# Editing a minibinder against a Clostridium DUF3783 protein

The target was a DUF3783 domain-containing protein from Clostridium.

Target sequence: MNSKRLLLVYGLTKEEKDFLSISRIEYIDIKPDMASCKIADIINGKAHMGTVTKLPDEKVILMDGYNQNEIMNMVKLIRAGIGKTPILAAVTENSSKWSFNYLLNHLVEEREWYRNNSKK

Starting binder sequence: MSEIEYYAEKYRKYLEEQYDYFREEAREILREQLSKLGPSEEDLEEAIQAMMLQKVDAMIENEVEAFREKLEKELQ

Nothing here was measured; every structure and every effect on binding is a prediction.

## 1. Glutamine 33 to alanine and alanine 50 to methionine

The binder's Gln33, in helix 2, only grazed target Gln68. Its Ala50, in helix 3, lay against target Leu88 and made a backbone-to-backbone hydrogen bond with target Ala90. Changing them to alanine and methionine gave a large predicted loss, and the binder could no longer be placed reliably. Two backbones that close probably left little room for methionine, although this step could not separate the edits.

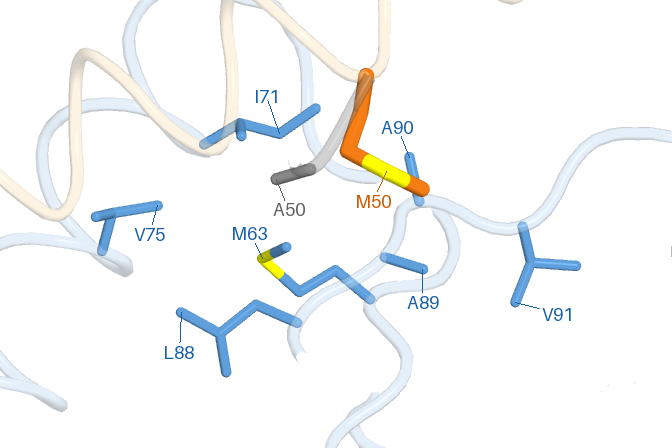
Alanine 50 to methionine, overlaid on the baseline pose, with the old side chain gray, the new one orange and target residues including Val75, Leu88 and Ala90 blue. Only one of the repeated predictions is pictured each time, with dashes for its possible hydrogen bonds; some don't hold up in repeat predictions, and the text doesn't count them.

## 2. Leucine 53 to lysine

Binder Leu53, in helix 3, nestled against target Ser95, Trp98 and His106. With lysine there, predicted affinity was much lower, and no dependable binding mode emerged. The likely cost was pushing a charged amine against a partly aromatic surface that had suited a hydrocarbon side chain.

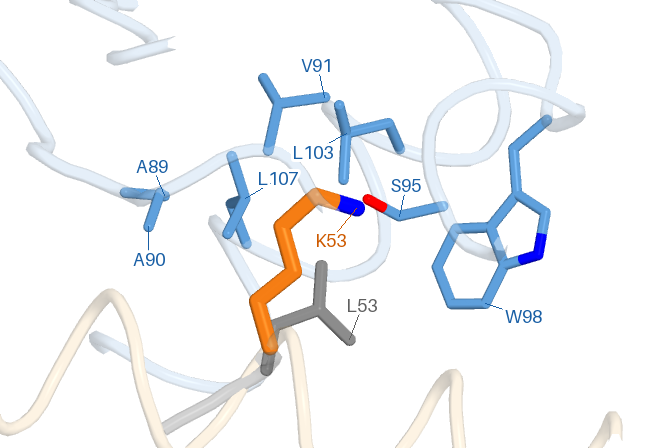
Leucine 53 to lysine, overlaid on the baseline pose near target Ser95, Trp98 and Leu107.

## 3. Alanine 50 to methionine

This step changed only binder Ala50, the residue beside target Leu88 and Ala90. Methionine was predicted to impair binding, and the binder's placement was again uncertain. This edit was therefore harmful by itself, presumably through crowding. The loss was smaller than in step 1, hinting that removing binder Gln33 had added to the damage there.

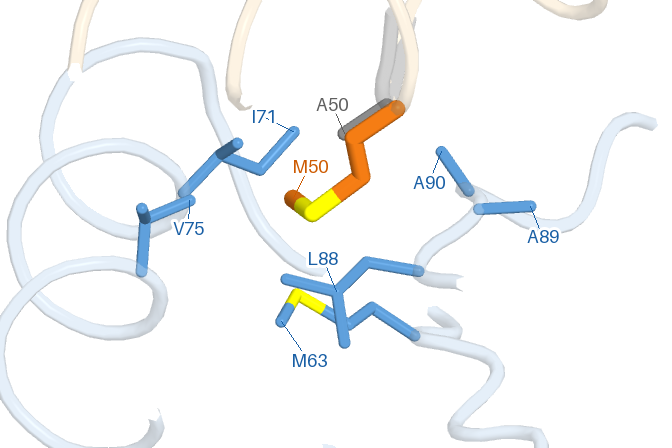
Alanine 50 to methionine among target Met63, Ile71, Val75 and Leu88.

## 4. Leucine 34 to methionine

In helix 2, binder Leu34 rested on target Gln68 and Met72. Methionine left predicted affinity essentially unchanged, and the starting design remained the baseline. The new side chain kept the Met72 contact but not the one with Gln68, suggesting that either medium-sized hydrophobic residue could cover this spot adequately.

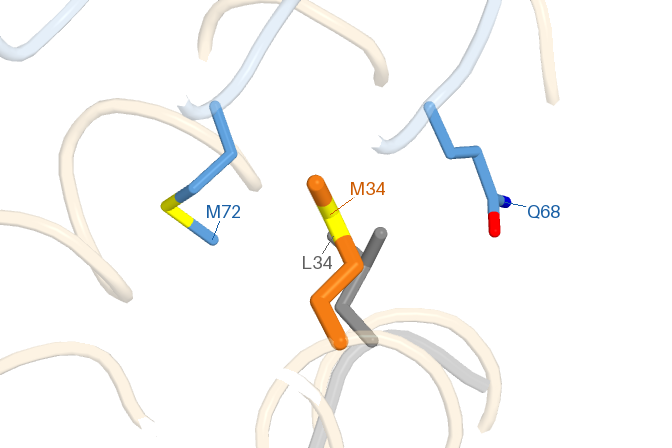
Leucine 34 to methionine beside target Gln68 and Met72.

## 5. Arginine 23 to phenylalanine and glutamine 33 to leucine

Both edits fell in binder helix 2, where Arg23 formed a salt bridge with target Glu110 and leaned on target Trp113, while Gln33 brushed target Gln68. A large predicted loss followed, with no trustworthy structure of the complex. Phenylalanine cannot pair with a carboxylate, which made the salt bridge a plausible explanation, but the leucine may also have contributed.

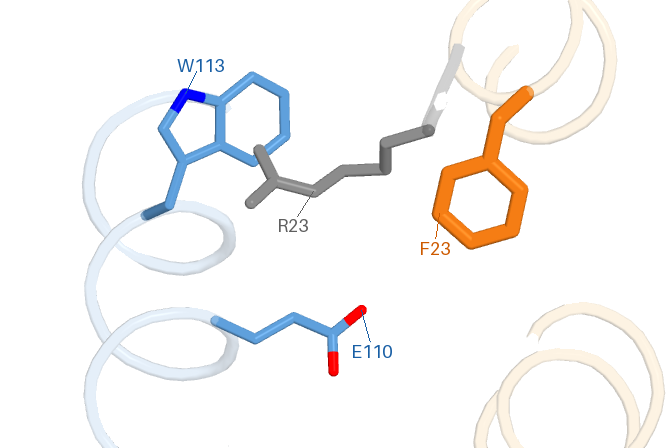
Arginine 23 to phenylalanine beside target Glu110 and Trp113.

## 6. Methionine 52 to tryptophan

Binder Met52, in helix 3, made only glancing contact with target Glu110 and Tyr114. Tryptophan was predicted to impair binding severely. The model was too uncertain to show new contacts, but the rigid indole may not have fitted where a flexible methionine had. A light contact need not mean spare room.

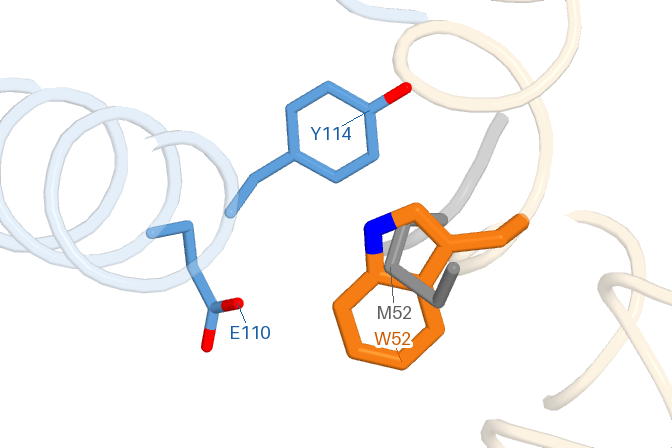
Methionine 52 to tryptophan near target Glu110 and Tyr114.

## 7. Alanine 47 to glutamate and glutamine 54 to arginine

Along binder helix 3, Ala47 sat against target Met72, and Gln54 against target Ala90 and Thr92. Predicted affinity was far lower with the two charged replacements, and the binder found no convincing position. Glutamate may have been too large and polar to face Met72, or arginine too bulky for its site; neither was tested alone.

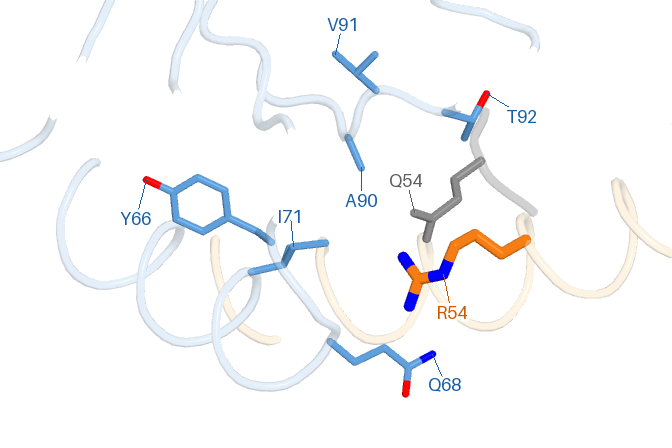
Glutamine 54 to arginine, overlaid on the baseline pose near target Tyr66, Ala90 and Thr92.

## 8. Leucine 37 to methionine

Binder Leu37, late in helix 2, scarcely reached target Asn69 and Met72. Methionine produced a predicted gain and was carried into a new baseline. It packed properly against both target residues, probably because its longer, unbranched chain spanned a gap that leucine could not.

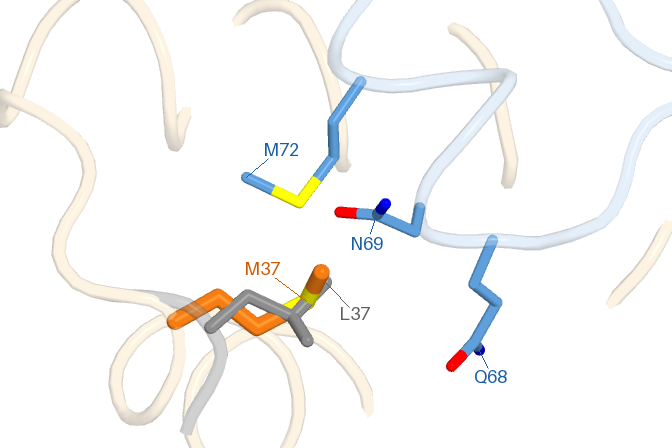
Leucine 37 to methionine beside target Gln68, Asn69 and Met72.

## 9. Tyrosine 19 to histidine and alanine 50 to tryptophan

Binder Tyr19, in helix 2, lay on target His106 and Glu110 and hydrogen-bonded to the latter, while binder Ala50 met target Leu88 and Ala90. Together the edits gave a predicted loss.

His19 merely skimmed target Glu109. Trp50 contacted target Val75 and Leu88, but the backbone hydrogen bond was gone. Binder Asp20 also came against target Trp113 and near the like-charged Glu109. The binder appeared to have shifted, and either edit could have been responsible.

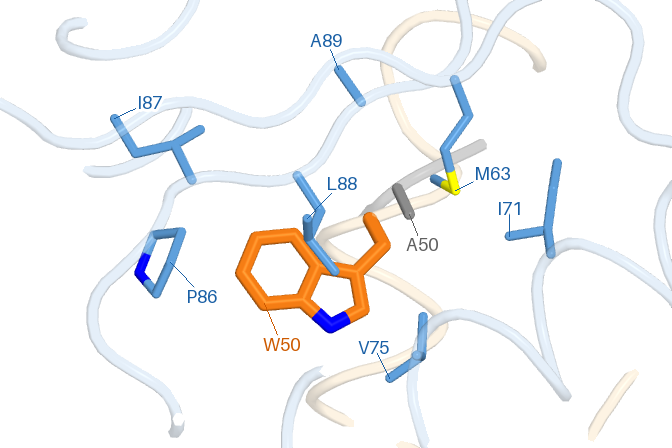
Alanine 50 to tryptophan among target Ile71, Val75, Pro86 and Leu88.

## 10. Arginine 27 to valine

In the baseline, Arg27 of binder helix 2 touched target Trp113, Tyr114 and Asn117 only lightly. Predicted affinity was higher with valine, which joined Met37 in the baseline.

Val27 settled against both aromatic residues, and binder Arg31 and Glu45 each gained a hydrogen bond to target Tyr114. A compact hydrophobic group seemed to suit those rings better than a long, mobile arginine. That apparently outweighed losses elsewhere, including the salt bridge from binder Glu42 to target Lys84.

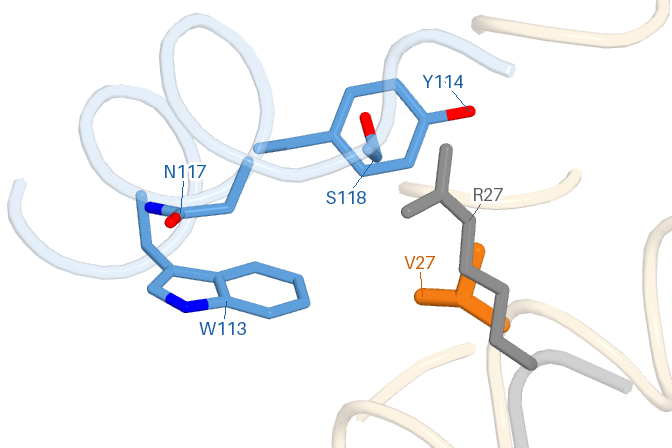
Arginine 27 to valine beside target Trp113, Tyr114, Asn117 and Ser118.

## 11. Isoleucine 48 to phenylalanine

Binder Ile48 met target Tyr114 from helix 3. Enlarging it to phenylalanine brought a large predicted loss, even though the ring reached target Glu110 and Trp113 as well as Tyr114.

Binder Arg31 lost its hydrogen bond to target Tyr114, and binder Leu34 and Met37 came off target Gln68 and Asn69, respectively. The ring may have acted as a wedge, gaining local contact while unseating helix 2.

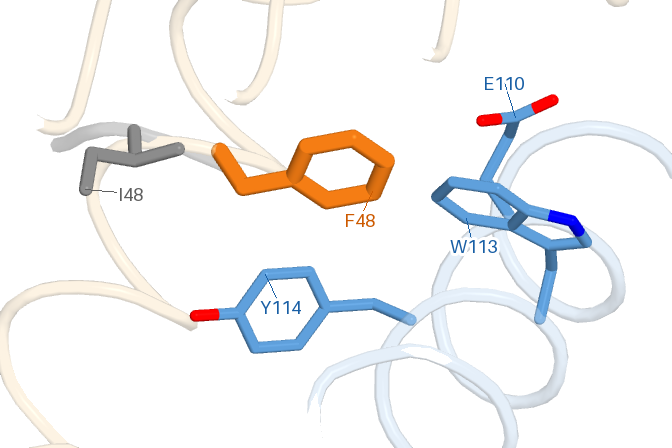
Isoleucine 48 to phenylalanine near target Glu110, Trp113 and Tyr114.

## 12. Glutamine 18 to histidine and glutamine 54 to lysine

Binder Gln18, in a loop, had no consistent contact with the target, whereas binder Gln54 lay on target Ala90 and Thr92. The pair was predicted to improve binding, and both edits entered the baseline.

His18 still had no steady partner. Lys54 retained the old packing and added a hydrogen bond to the backbone of target Tyr66, while binder Met37 gained contact with target Gln68. Lysine's slender chain can pack while its amine reaches a carbonyl, an attractive explanation, though the two edits were never separated.

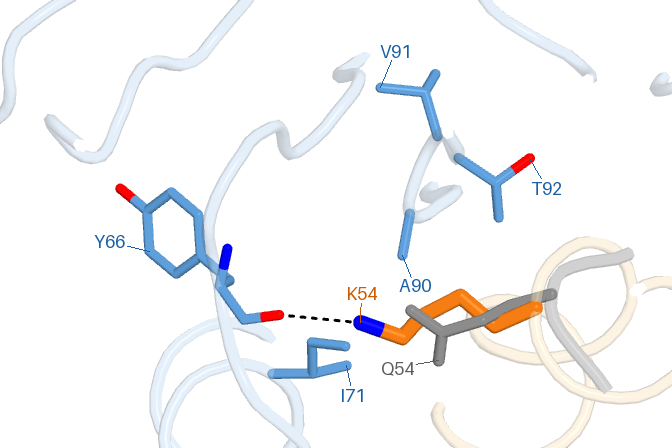
Glutamine 54 to lysine among target Tyr66, Ile71, Ala90 and Thr92.

## 13. Leucine 53 to valine

Binder Leu53 now rested on target Ser95 and Trp98. Shortening it to valine lowered predicted affinity. Val53 only grazed target Ser95, His106 and Leu107, and binder Tyr19 lost its hydrogen bond to target Glu110. Taken with the earlier lysine, this suggested that the site needed both a nonpolar side chain and leucine's reach.

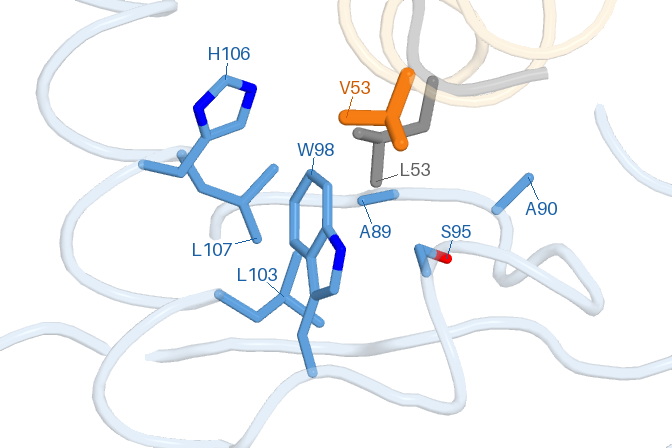
Leucine 53 to valine near target Ser95, Trp98, His106 and Leu107.

## 14. Aspartate 57 to phenylalanine

Binder Asp57, in helix 3, hydrogen-bonded to target Thr92 and Asn94. Phenylalanine made no appreciable difference to predicted affinity and was not kept. Its ring lay against target Asn94 and Trp98, perhaps compensating for the loss of aspartate's hydrogen bonds and of the bond from binder Lys54 to target Tyr66.

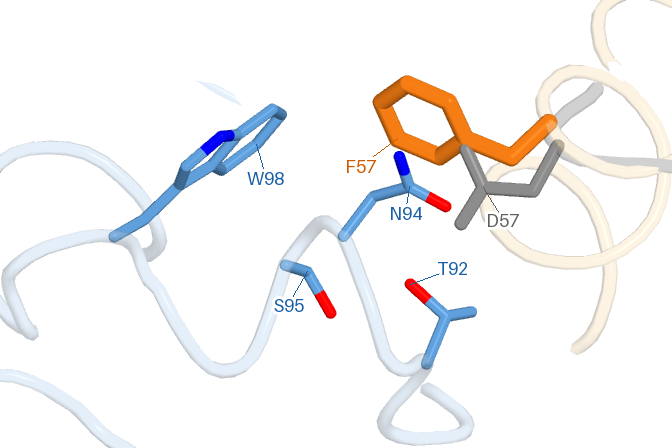
Aspartate 57 to phenylalanine beside target Thr92, Asn94 and Trp98.

## 15. Alanine 50 to glutamine

Binder Ala50 still sat against target Leu88, its backbone bonded to target Ala90. With glutamine, predicted affinity fell sharply. Like tryptophan, Gln50 reached target Val75 and Leu88 but gave up the backbone bond, and binder Leu34 and Met37 lost packing too. Every larger residue tried here had accompanied a predicted loss, pointing to size as the problem.

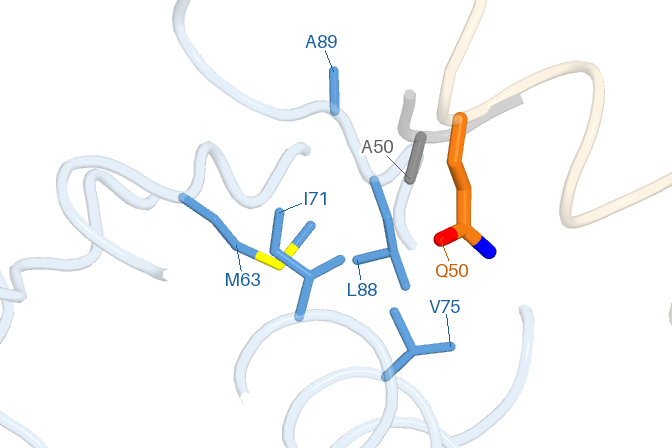
Alanine 50 to glutamine among target Met63, Ile71, Val75 and Leu88.

## 16. Alanine 47 to arginine and lysine 54 to valine

Binder Ala47 faced target Met72, and binder Lys54 engaged target Tyr66, Ala90 and Thr92. Replacing both was predicted to impair binding greatly, leaving no reliable complex to inspect. Arginine may have crowded Met72, and valine had no side-chain donor for the Tyr66 backbone, but their shares in the loss remained unknown.

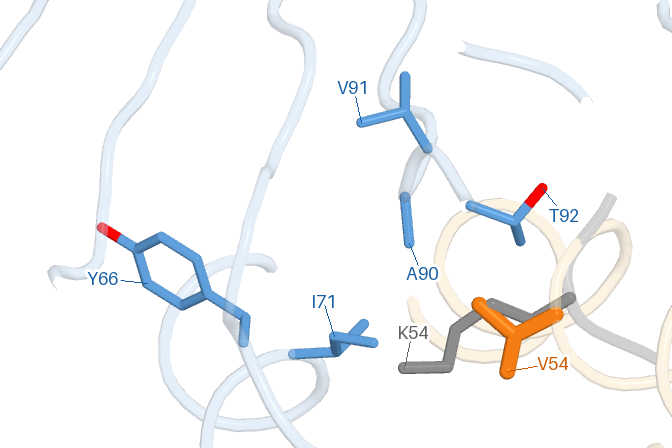
Lysine 54 to valine, overlaid on the baseline pose near target Tyr66, Ala90 and Thr92.

## 17. Isoleucine 48 to methionine and aspartate 57 to asparagine

Binder Ile48 contacted target Tyr114, and binder Asp57 bonded to target Thr92 and Asn94. The result of these edits was a predicted loss.

Met48 stayed on target Tyr114, but binder Arg31 lost its hydrogen bond there, and binder Glu42 and Asp43 ceded their salt bridges with target Arg79 to binder Glu46. Asn57 made neither aspartate's hydrogen bonds nor the packing seen with phenylalanine. Either edit could have accounted for the outcome.

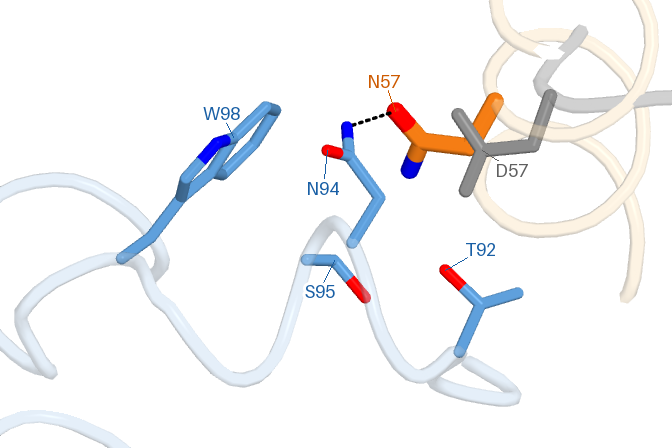
Aspartate 57 to asparagine near target Thr92, Asn94, Ser95 and Trp98.

## The resulting design and the target's preferences

The best design was the baseline from step 12, with far higher predicted affinity than the start and a confidently modelled interface. It carried glutamine 18 to histidine, arginine 27 to valine, leucine 37 to methionine and glutamine 54 to lysine.

Final binder sequence: MSEIEYYAEKYRKYLEEHYDYFREEAVEILREQLSKMGPSEEDLEEAIQAMMLKKVDAMIENEVEAFREKLEKELQ

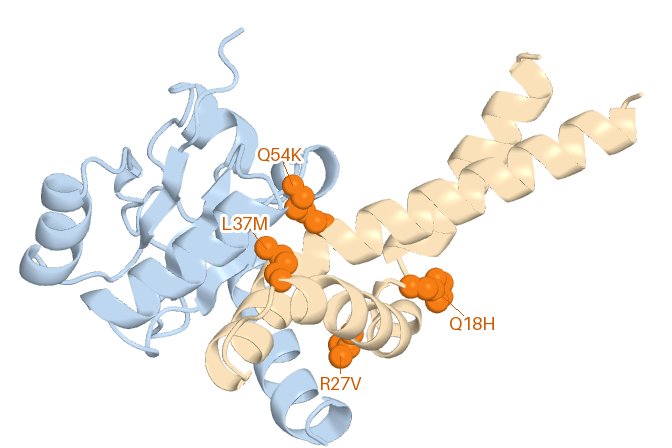
The whole final complex, with the target pale blue, the binder pale orange and side chains that differ from the start as orange spheres.

The predictions favored a binder whose helix 3 lay close against the target. That meant a small alanine at 50, preserving the backbone bond to target Ala90, and probably another at 47, facing target Met72. Position 53 was best served by leucine against target Trp98, and 54 appeared to suit a lysine reaching the backbone of target Tyr66. Position 57 accepted either hydrogen-bonding aspartate or aromatic packing.

On binder helix 2, the predictions favored hydrophobic residues matched to the available space: valine at 27 against target Trp113 and Tyr114, methionine at 37 against target Asn69 and Met72, and leucine or methionine at 34. Binder Tyr19 and Arg23 seemed worth keeping as partners for target Glu110, though neither was edited alone. The acidic binder residues facing target Arg79 and Lys84 went untested.

The predictions argued against extra bulk at binder positions 48, 50 and 52, a charged or shorter side chain at 53 and, less certainly, large charged residues at 47. They favored closing gaps while leaving the close backbone contact undisturbed.